Shaping a nanobody against a PqqD family protein

A tyrosine on a strand marks this site on a PqqD family protein from Actinomycetes, with helices alongside. The binder is a nanobody that meets it mainly through its CDR3 loop. All structures and outcomes here are model predictions, and experiments might tell a different story.

Target: MYSLSKAITWNDVDDGAVILVHGTGEYLHIDSATCYAVQRLVNGSTLSQLIDELSKRYQEVTPEQLYSDYEDVLRILVGKGILEELQ

Starting nanobody: QVQLQESGGGLVQPGGSLRLSCAASGSTSSIIRRGWYRQAPGKQREQVATIASGGRINYADSVKGRFTISRDNAKNTVYLQMNSLKPEDTAVYYCNAVSLLHPGILEDSWGQGTQVTVSS

Co-folded model of the target and the binder:
């Protein structure tokens, strides 16, 4: 389970979002696909549920590859203080 | 994380030259583009010159033929050679680096800026 940190500012843009991390002053730009994944995960979807959905859309990529890619995305966003992992 | 430090600004007469430097430190292996931007009082920040890690260079029309961006990879430093300077080039110059953290995730890093003043 994940939640958005309260220590960021999230601004939607045409191709995704621009996120300001308050403690560091860093700006991150994330694409629309990453925004969608974050929305699903913070609204209660599990990573497995998200990957099941995405596997139907992206038939060229195996579910194992998608799972690994999004685990990396989540590590980055947690490490940057954008997401918080809940139990 | 990337830290950027500009140097080389100052006061110069019209027609003169300055060379700006921007040293990068930290996690520099993910950088895909370096650049120079400028902001004059009361104006929005504008792109001046960029150089991609693959070597592609872009300049703003207002500086073509007068400014040259270059890099020294051994020093993790990019330069902006500014020739034939005009009063309208007066601004704070910022260096920038764009890092690719993951497909679909980019991070912008900015220096604190260096003042360039072109005045008689």
């Amino acid at each position: 389970m994940y939640s958005l940190s309260k220590a960021i500012t999230w601004n939607d843009v045409d191709d995704g979002a621009v996120i300001l991390v308050h403690g560091t002053g860093e700006y991150l730009h994330i694409d629309s696909a990453t925004c969608y994944a974050v929305q699903r995960l913070v609204n209660g979807s599990t990573l497995s549920q998200l990957i099941d959905e995405l596997s139907k859309r992206y038939q060229e990529v195996t579910p194992e590859q998608l799972y690994s890619d999004y685990e990396d995305v989540l590590r980055i966003l947690v490490g940057k203080g954008i997401l918080e992992e809940l139990q | 994380q990337v830290q950027l430090q500009e140097s080389g600004g100052g006061l110069v007469q019209p027609g003169g030259s300055l060379r700006l430097s921007c040293a990068a430190s930290g996690s520099t292996s993910s950088i895909i583009r370096r650049g120079w931007y400028r902001q004059a009082p009361g104006k929005q920040r504008e792109q001046v010159a960029t150089i991609a890690s693959g070597g592609r260079i872009n300049y703003a029309d207002s500086v073509k033929g007068r400014f040259t961006i270059s890099r020294d990879n051994a020093k993790n430093t990019v330069y902006l050679q500014m020739n034939s300077l005009k009063p309208e080039d007066t601004a704070v110059y910022y260096c920038n680096a764009v890092s690719l953290l993951h497909p679909g995730i980019l991070e912008d890093s900015w220096g604190q800026g260096t003042q360039v003043t072109v005045s008689s």

Numbering is sequential along each chain. Each step makes swaps in the incumbent, the best design so far. Swapped residues belong to the binder, in CDR3 unless noted, and the residues they touch belong to the target. Because swaps come together, explanations are inferences.

Q: Val98 has no steady contact, while Asp108 hydrogen-bonds to His29 and pairs backbones with Tyr27. Is predicted binding better or worse with Val98Ile + Asp108Gly?

A: Better, and both swaps carry forward. Gly108 keeps only the backbone bond, and Ile98 grazes Tyr27. The binder's Trp110 now meets Tyr27 and its Ile105 meets Leu28, though its His102 leaves Asp69. The loop may settle closer against the strand.

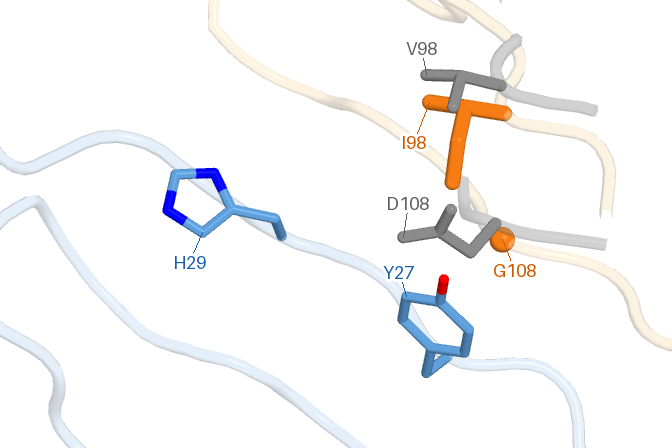
Asp108Gly and Val98Ile by Tyr27 and His29, with old side chains gray, new ones orange and target residues blue. Throughout, dashed lines are the polar contacts of just the one model drawn; the text follows the consensus of the predictions, so the two can differ.

Q: Gly104 and Leu106 pair backbones with Asp31 and His29, respectively. Could Gly104Tyr + Leu106Tyr cost the binder some grip?

A: Yes, the predicted grip loosens greatly. No reliable pose emerges, perhaps because two large rings crowd the strand pairing.

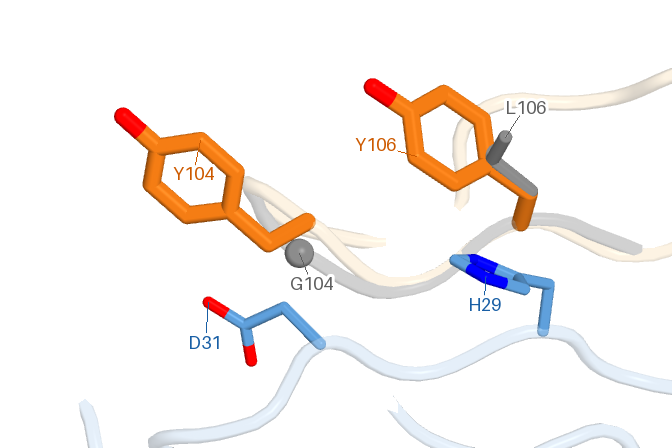
Leu106Tyr and Gly104Tyr near His29 and Asp31.

Q: The binder's Arg33, in CDR1, has no lasting contact, and Gly104 offers Asp31 only backbone. Does Arg33Glu + Gly104Lys compromise recognition?

A: No, predicted recognition improves, giving a new incumbent. Lys104 keeps the backbone bond, adds a salt bridge to Asp31 and lies against Tyr70 and Val73. The binder's His102 bonds to Asp69, and its Ile105 reaches Ile76 and Leu77. Since Glu33 makes no steady contact, lysine's charge and long stem are the likelier cause.

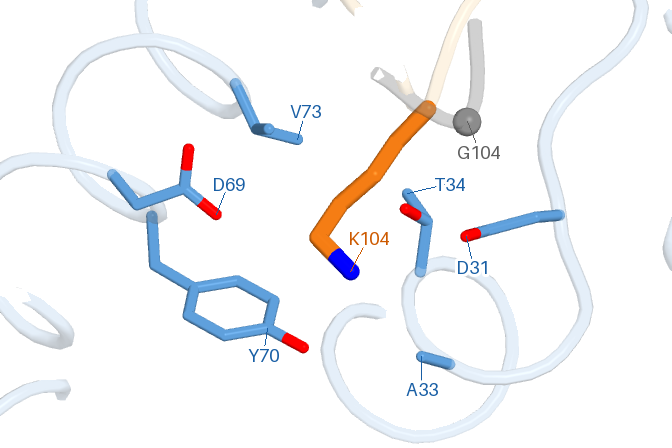
Gly104Lys among Asp31, Asp69, Tyr70 and Val73.

Q: Pro103 lacks a steady partner, Leu106 pairs backbones with His29, and Ser109 hydrogen-bonds to Glu26. With Pro103Arg + Leu106Thr + Ser109Thr, would binding suffer?

A: No, predicted binding improves, and all three stay. Arg103 forms a salt bridge with Asp69, Thr106 keeps the pairing, and Thr109 only brushes Glu26 and Tyr27. The new charge pair and threonine's liking for strands may both help.

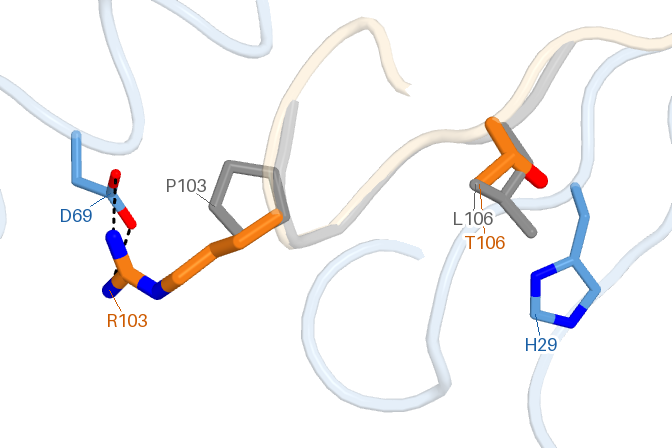
Leu106Thr and Pro103Arg with His29 and Asp69.

Q: Ile98 grazes Tyr27, while His102 bonds to Asp69 and rests on Val73 and Ile76. Does Ile98Trp + His102Tyr retain less affinity than the incumbent?

A: Yes, far less is predicted. The model cannot place the binder with confidence; either larger ring might overfill its space.

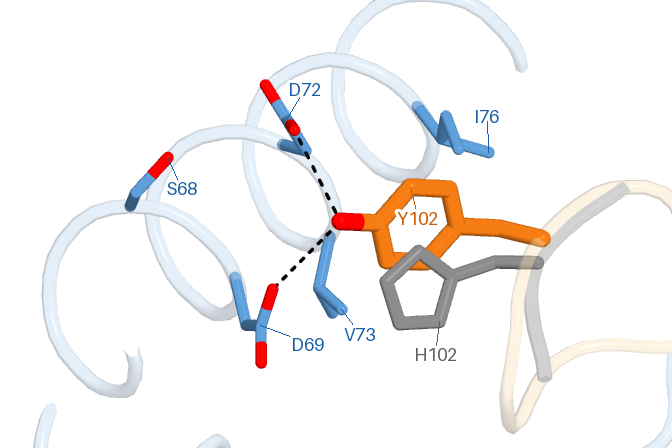
His102Tyr near Asp69, Val73 and Ile76.

Q: His102 sits against the Asp69 helix, and Gly108 pairs with Tyr27. Does His102Arg + Gly108Leu leave binding better or worse?

A: Much worse, the model predicts, with no dependable pose. Arginine could in principle complement Asp69, but its length, or leucine's bulk on the strand, may not fit.

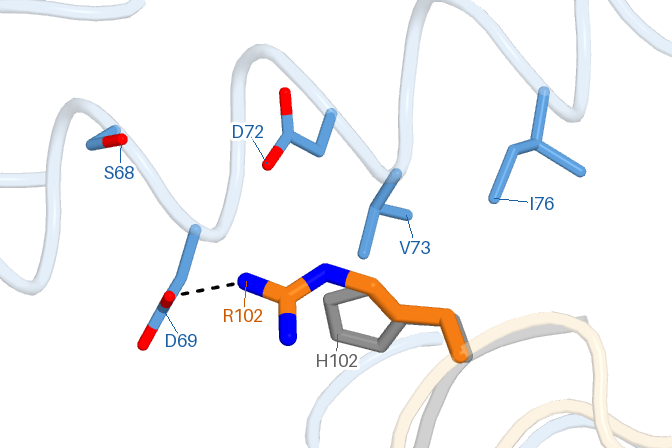
His102Arg near Asp69, Asp72, Val73 and Ile76.

Q: Thr106 pairs with His29, and Thr109 skims Glu26 and Tyr27. Could Thr106Pro + Thr109Ile weaken the grip?

A: Yes, the computed grip weakens sharply, and the placement becomes uncertain. Proline has no backbone NH to donate, so it probably disrupts the His29 pairing.

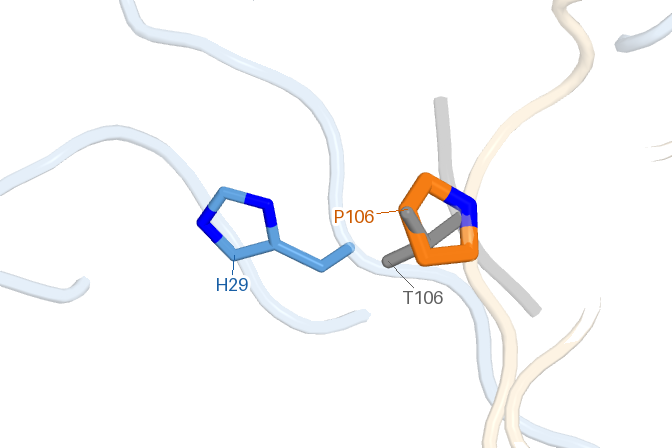
Thr106Pro beside His29, overlaid on the earlier design's pose.

Q: Ile105 nestles among Leu28, Ile30, Val73, Ile76 and Leu77, while Thr109 lightly touches the strand. Does Ile105Phe + Thr109Pro compromise recognition?

A: Yes, predicted recognition is badly compromised, and no convincing complex forms. Phenylalanine may be too big for this hydrophobic pocket, or proline may distort the loop.

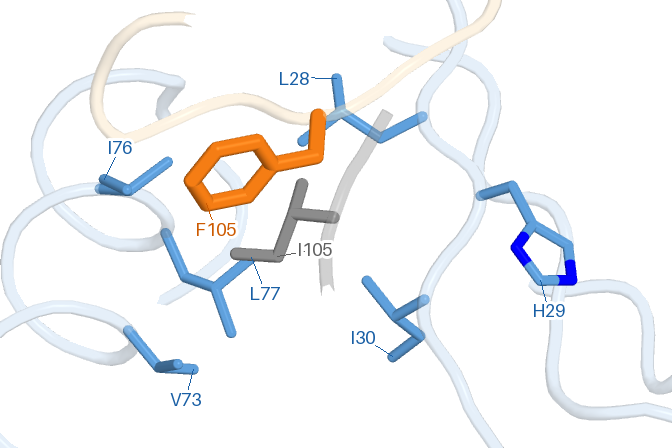
Ile105Phe among Leu28, Ile30, Val73, Ile76 and Leu77, overlaid on the earlier design's pose.

Q: His102 hydrogen-bonds to Asp69, and Lys104 bridges to Asp31 while lying on Tyr70 and Val73. With His102Leu + Lys104His, would binding suffer?

A: Yes, heavily, by prediction. Leu102 rests on Asp72, Val73 and Ile76 without the Asp69 bond. His104 hydrogen-bonds to Asp31 but loses the salt bridge and the helix contacts. The binder's Arg103 also releases Asp69, and its Ile105 leaves Leu77. Poorer pairing with the acidic patch probably matters.

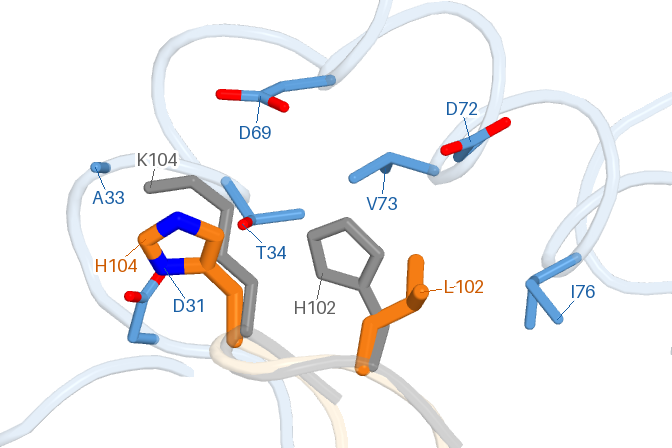
Lys104His and His102Leu near Asp31, Asp69, Asp72, Val73 and Ile76.

Q: Ile98 just reaches Tyr27, and Thr106 pairs with His29. Does Ile98Met + Thr106Ala retain less affinity?

A: Yes, it is predicted to retain less. Met98 presses more fully on Tyr27 and Ala106 keeps the backbone bond, so contacts do not explain the drop. Both swaps remove beta-branching, which may steady a strand.

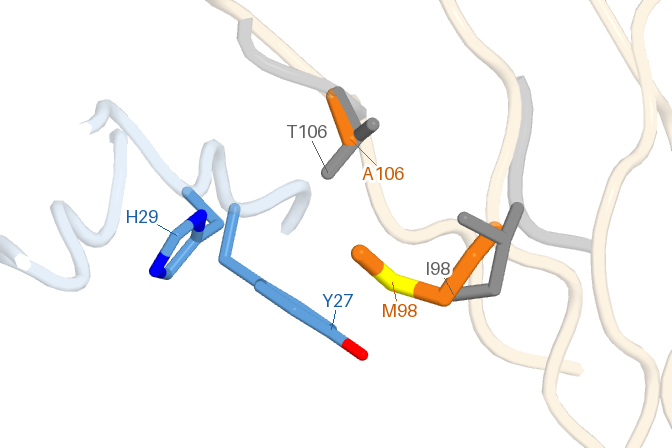
Thr106Ala and Ile98Met by Tyr27 and His29.

Q: Thr106 and Gly108 hold the backbones of His29 and Tyr27. Is binding better or worse with Thr106Leu + Gly108Ser?

A: Far worse in the model. Both backbone bonds survive, but a hydrogen bond from the binder's Asn96 to Tyr27 disappears. Earlier incumbents carried Leu106, so suspicion leans toward serine shifting the fit around Tyr27.

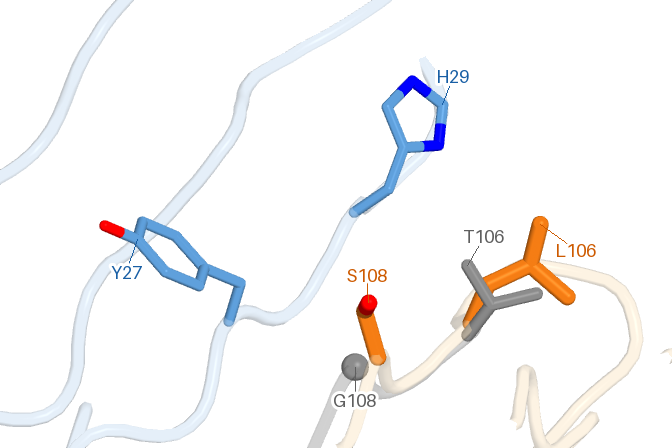
Thr106Leu and Gly108Ser by Tyr27 and His29.

Q: Thr106 pairs with His29. Glu107 lies on Leu28 and forms a salt bridge with Lys80, near the like-charged Glu26. Could Thr106Asp + Glu107Gln cost some grip?

A: Yes, the predicted loss is large, with no trustworthy pose. Aspartate is a poor strand former and brings negative charge to an acidic site, though glutamine may share the blame.

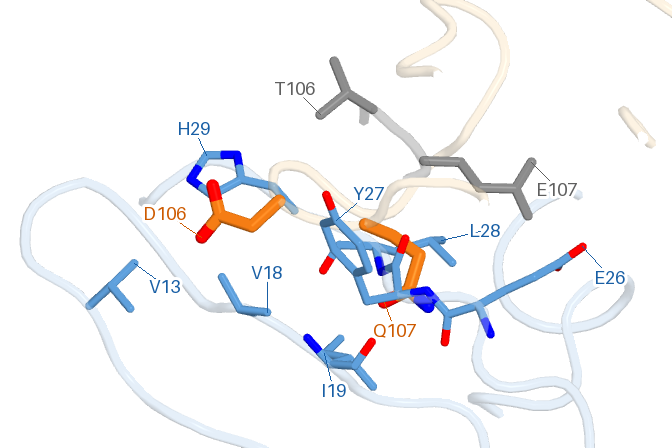
Glu107Gln and Thr106Asp near Glu26, Tyr27, Leu28 and His29, overlaid on the earlier design's pose.

Q: Arg103 bridges to Asp69, and Gly108 pairs with Tyr27. Does Arg103Pro + Gly108Pro compromise recognition?

A: Yes, computed recognition falls steeply. Pro103 loses the salt bridge. Pro108 touches Tyr27 without the backbone bond, and the binder's Asn96 and Trp110 both let go of that tyrosine. Earlier incumbents tolerated Pro103, making Pro108 the likelier culprit.

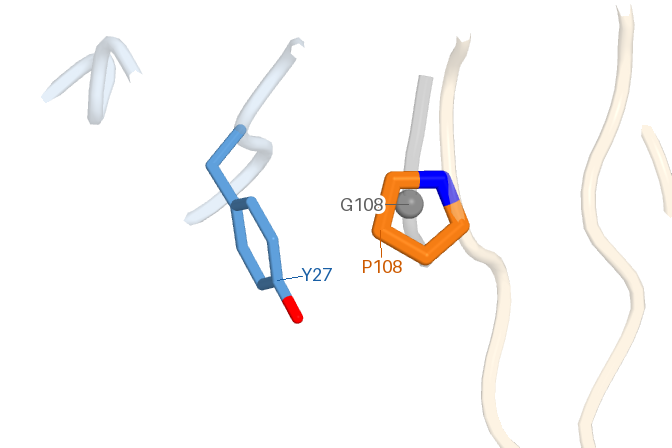
Gly108Pro beside Tyr27.

Q: Asn96 hydrogen-bonds to Tyr27, and Glu107 touches Leu28 and Lys80. With Asn96Tyr + Glu107Asn, would binding suffer?

A: Yes, predicted binding suffers greatly. Tyr96 finds no steady partner, and Asn107 trades Leu28 and Lys80 for a bond to Tyr27's backbone. That seems poor compensation for the lost contacts.

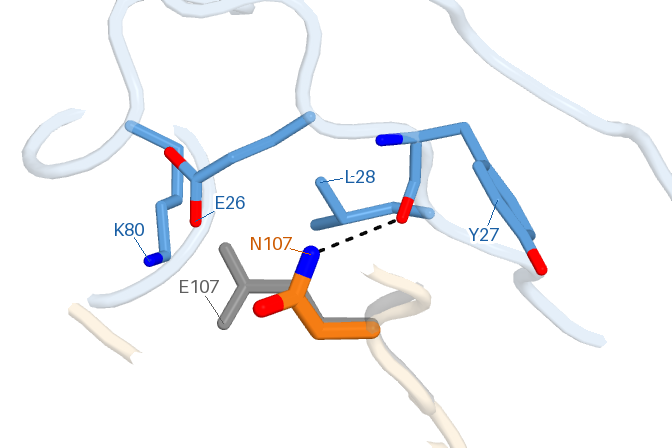
Glu107Asn near Glu26, Tyr27, Leu28 and Lys80.

Q: Ile105 fills the hydrophobic pocket, Thr106 pairs with His29, and Glu107 covers Leu28. Does Ile105Val + Thr106Ile + Glu107Gly retain less affinity?

A: Yes, much less is expected. Val105 reaches only Ile30 and Val73, and Gly107 merely skims Tyr27 and Leu28. Ile106 keeps its pairing, but the binder's Asn96 loses Tyr27. The shorter side chains probably leave hydrophobic surface uncovered.

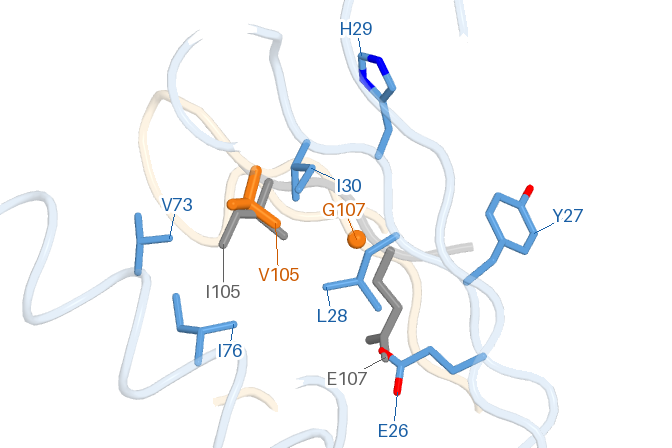
Ile105Val and Glu107Gly near Tyr27, Leu28, Ile30 and Val73.

Q: Leu100 has no steady contact, and Glu107 lies on Leu28, attracted by Lys80 but close to Glu26. Is binding better or worse with Leu100Arg + Glu107Val?

A: Better, the model predicts, and both swaps are kept. Val107 sits against Glu26 and Leu28, giving up the salt bridge but removing the like-charge encounter. Arg100 has no steady contact, though its charge may suit this acidic target from a distance.

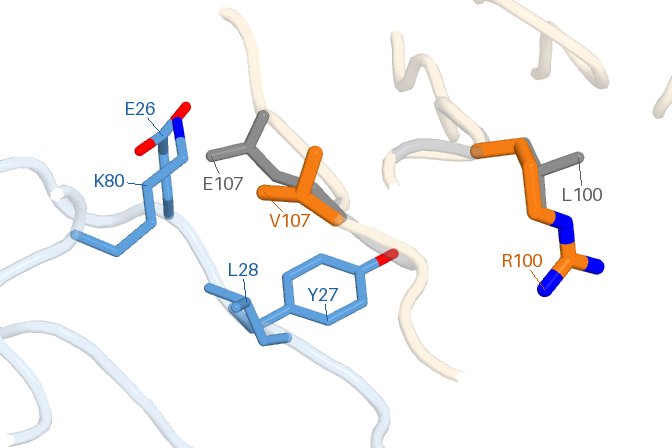
Glu107Val and Leu100Arg, with Glu26, Tyr27, Leu28 and Lys80.

This design is the overall best, with a confidently modelled interface and far better predicted binding than the start.

Final nanobody: QVQLQESGGGLVQPGGSLRLSCAASGSTSSIIERGWYRQAPGKQREQVATIASGGRINYADSVKGRFTISRDNAKNTVYLQMNSLKPEDTAVYYCNAISRLHRKITVGTWGQGTQVTVSS

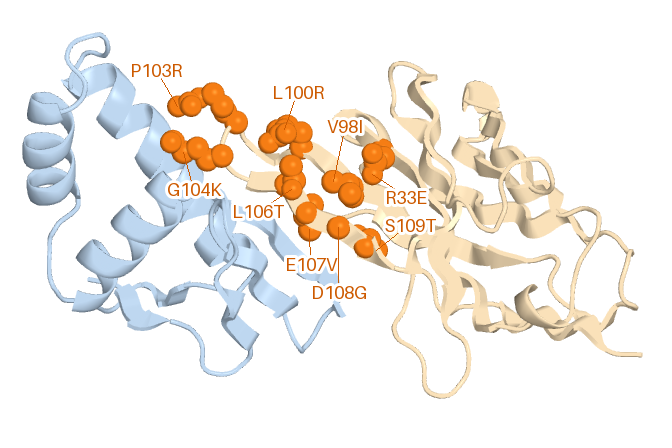
The final complex, target pale blue and binder pale orange, with side chains that differ from the start as orange spheres.

The predictions favor a CDR3 that pairs as a strand, with binder positions 104, 106 and 108 bonding to the backbones of the target's Asp31, His29 and Tyr27. Threonine suits 106 and glycine suits 108, while the binder's Asn96 and Trp110 hold Tyr27. Isoleucine at 105 fills the pocket between strand and helix, Leu101 rests on Ile76, and valine at 107 covers Leu28 without needing Lys80. The target's acidic patch favors Lys104 for Asp31, and His102 and Arg103 for Asp69.

Although no swap was tested alone, the predictions discourage proline along the paired strand, large aromatics in the contact loop, shrinking 105, and replacing His102 or Gly108.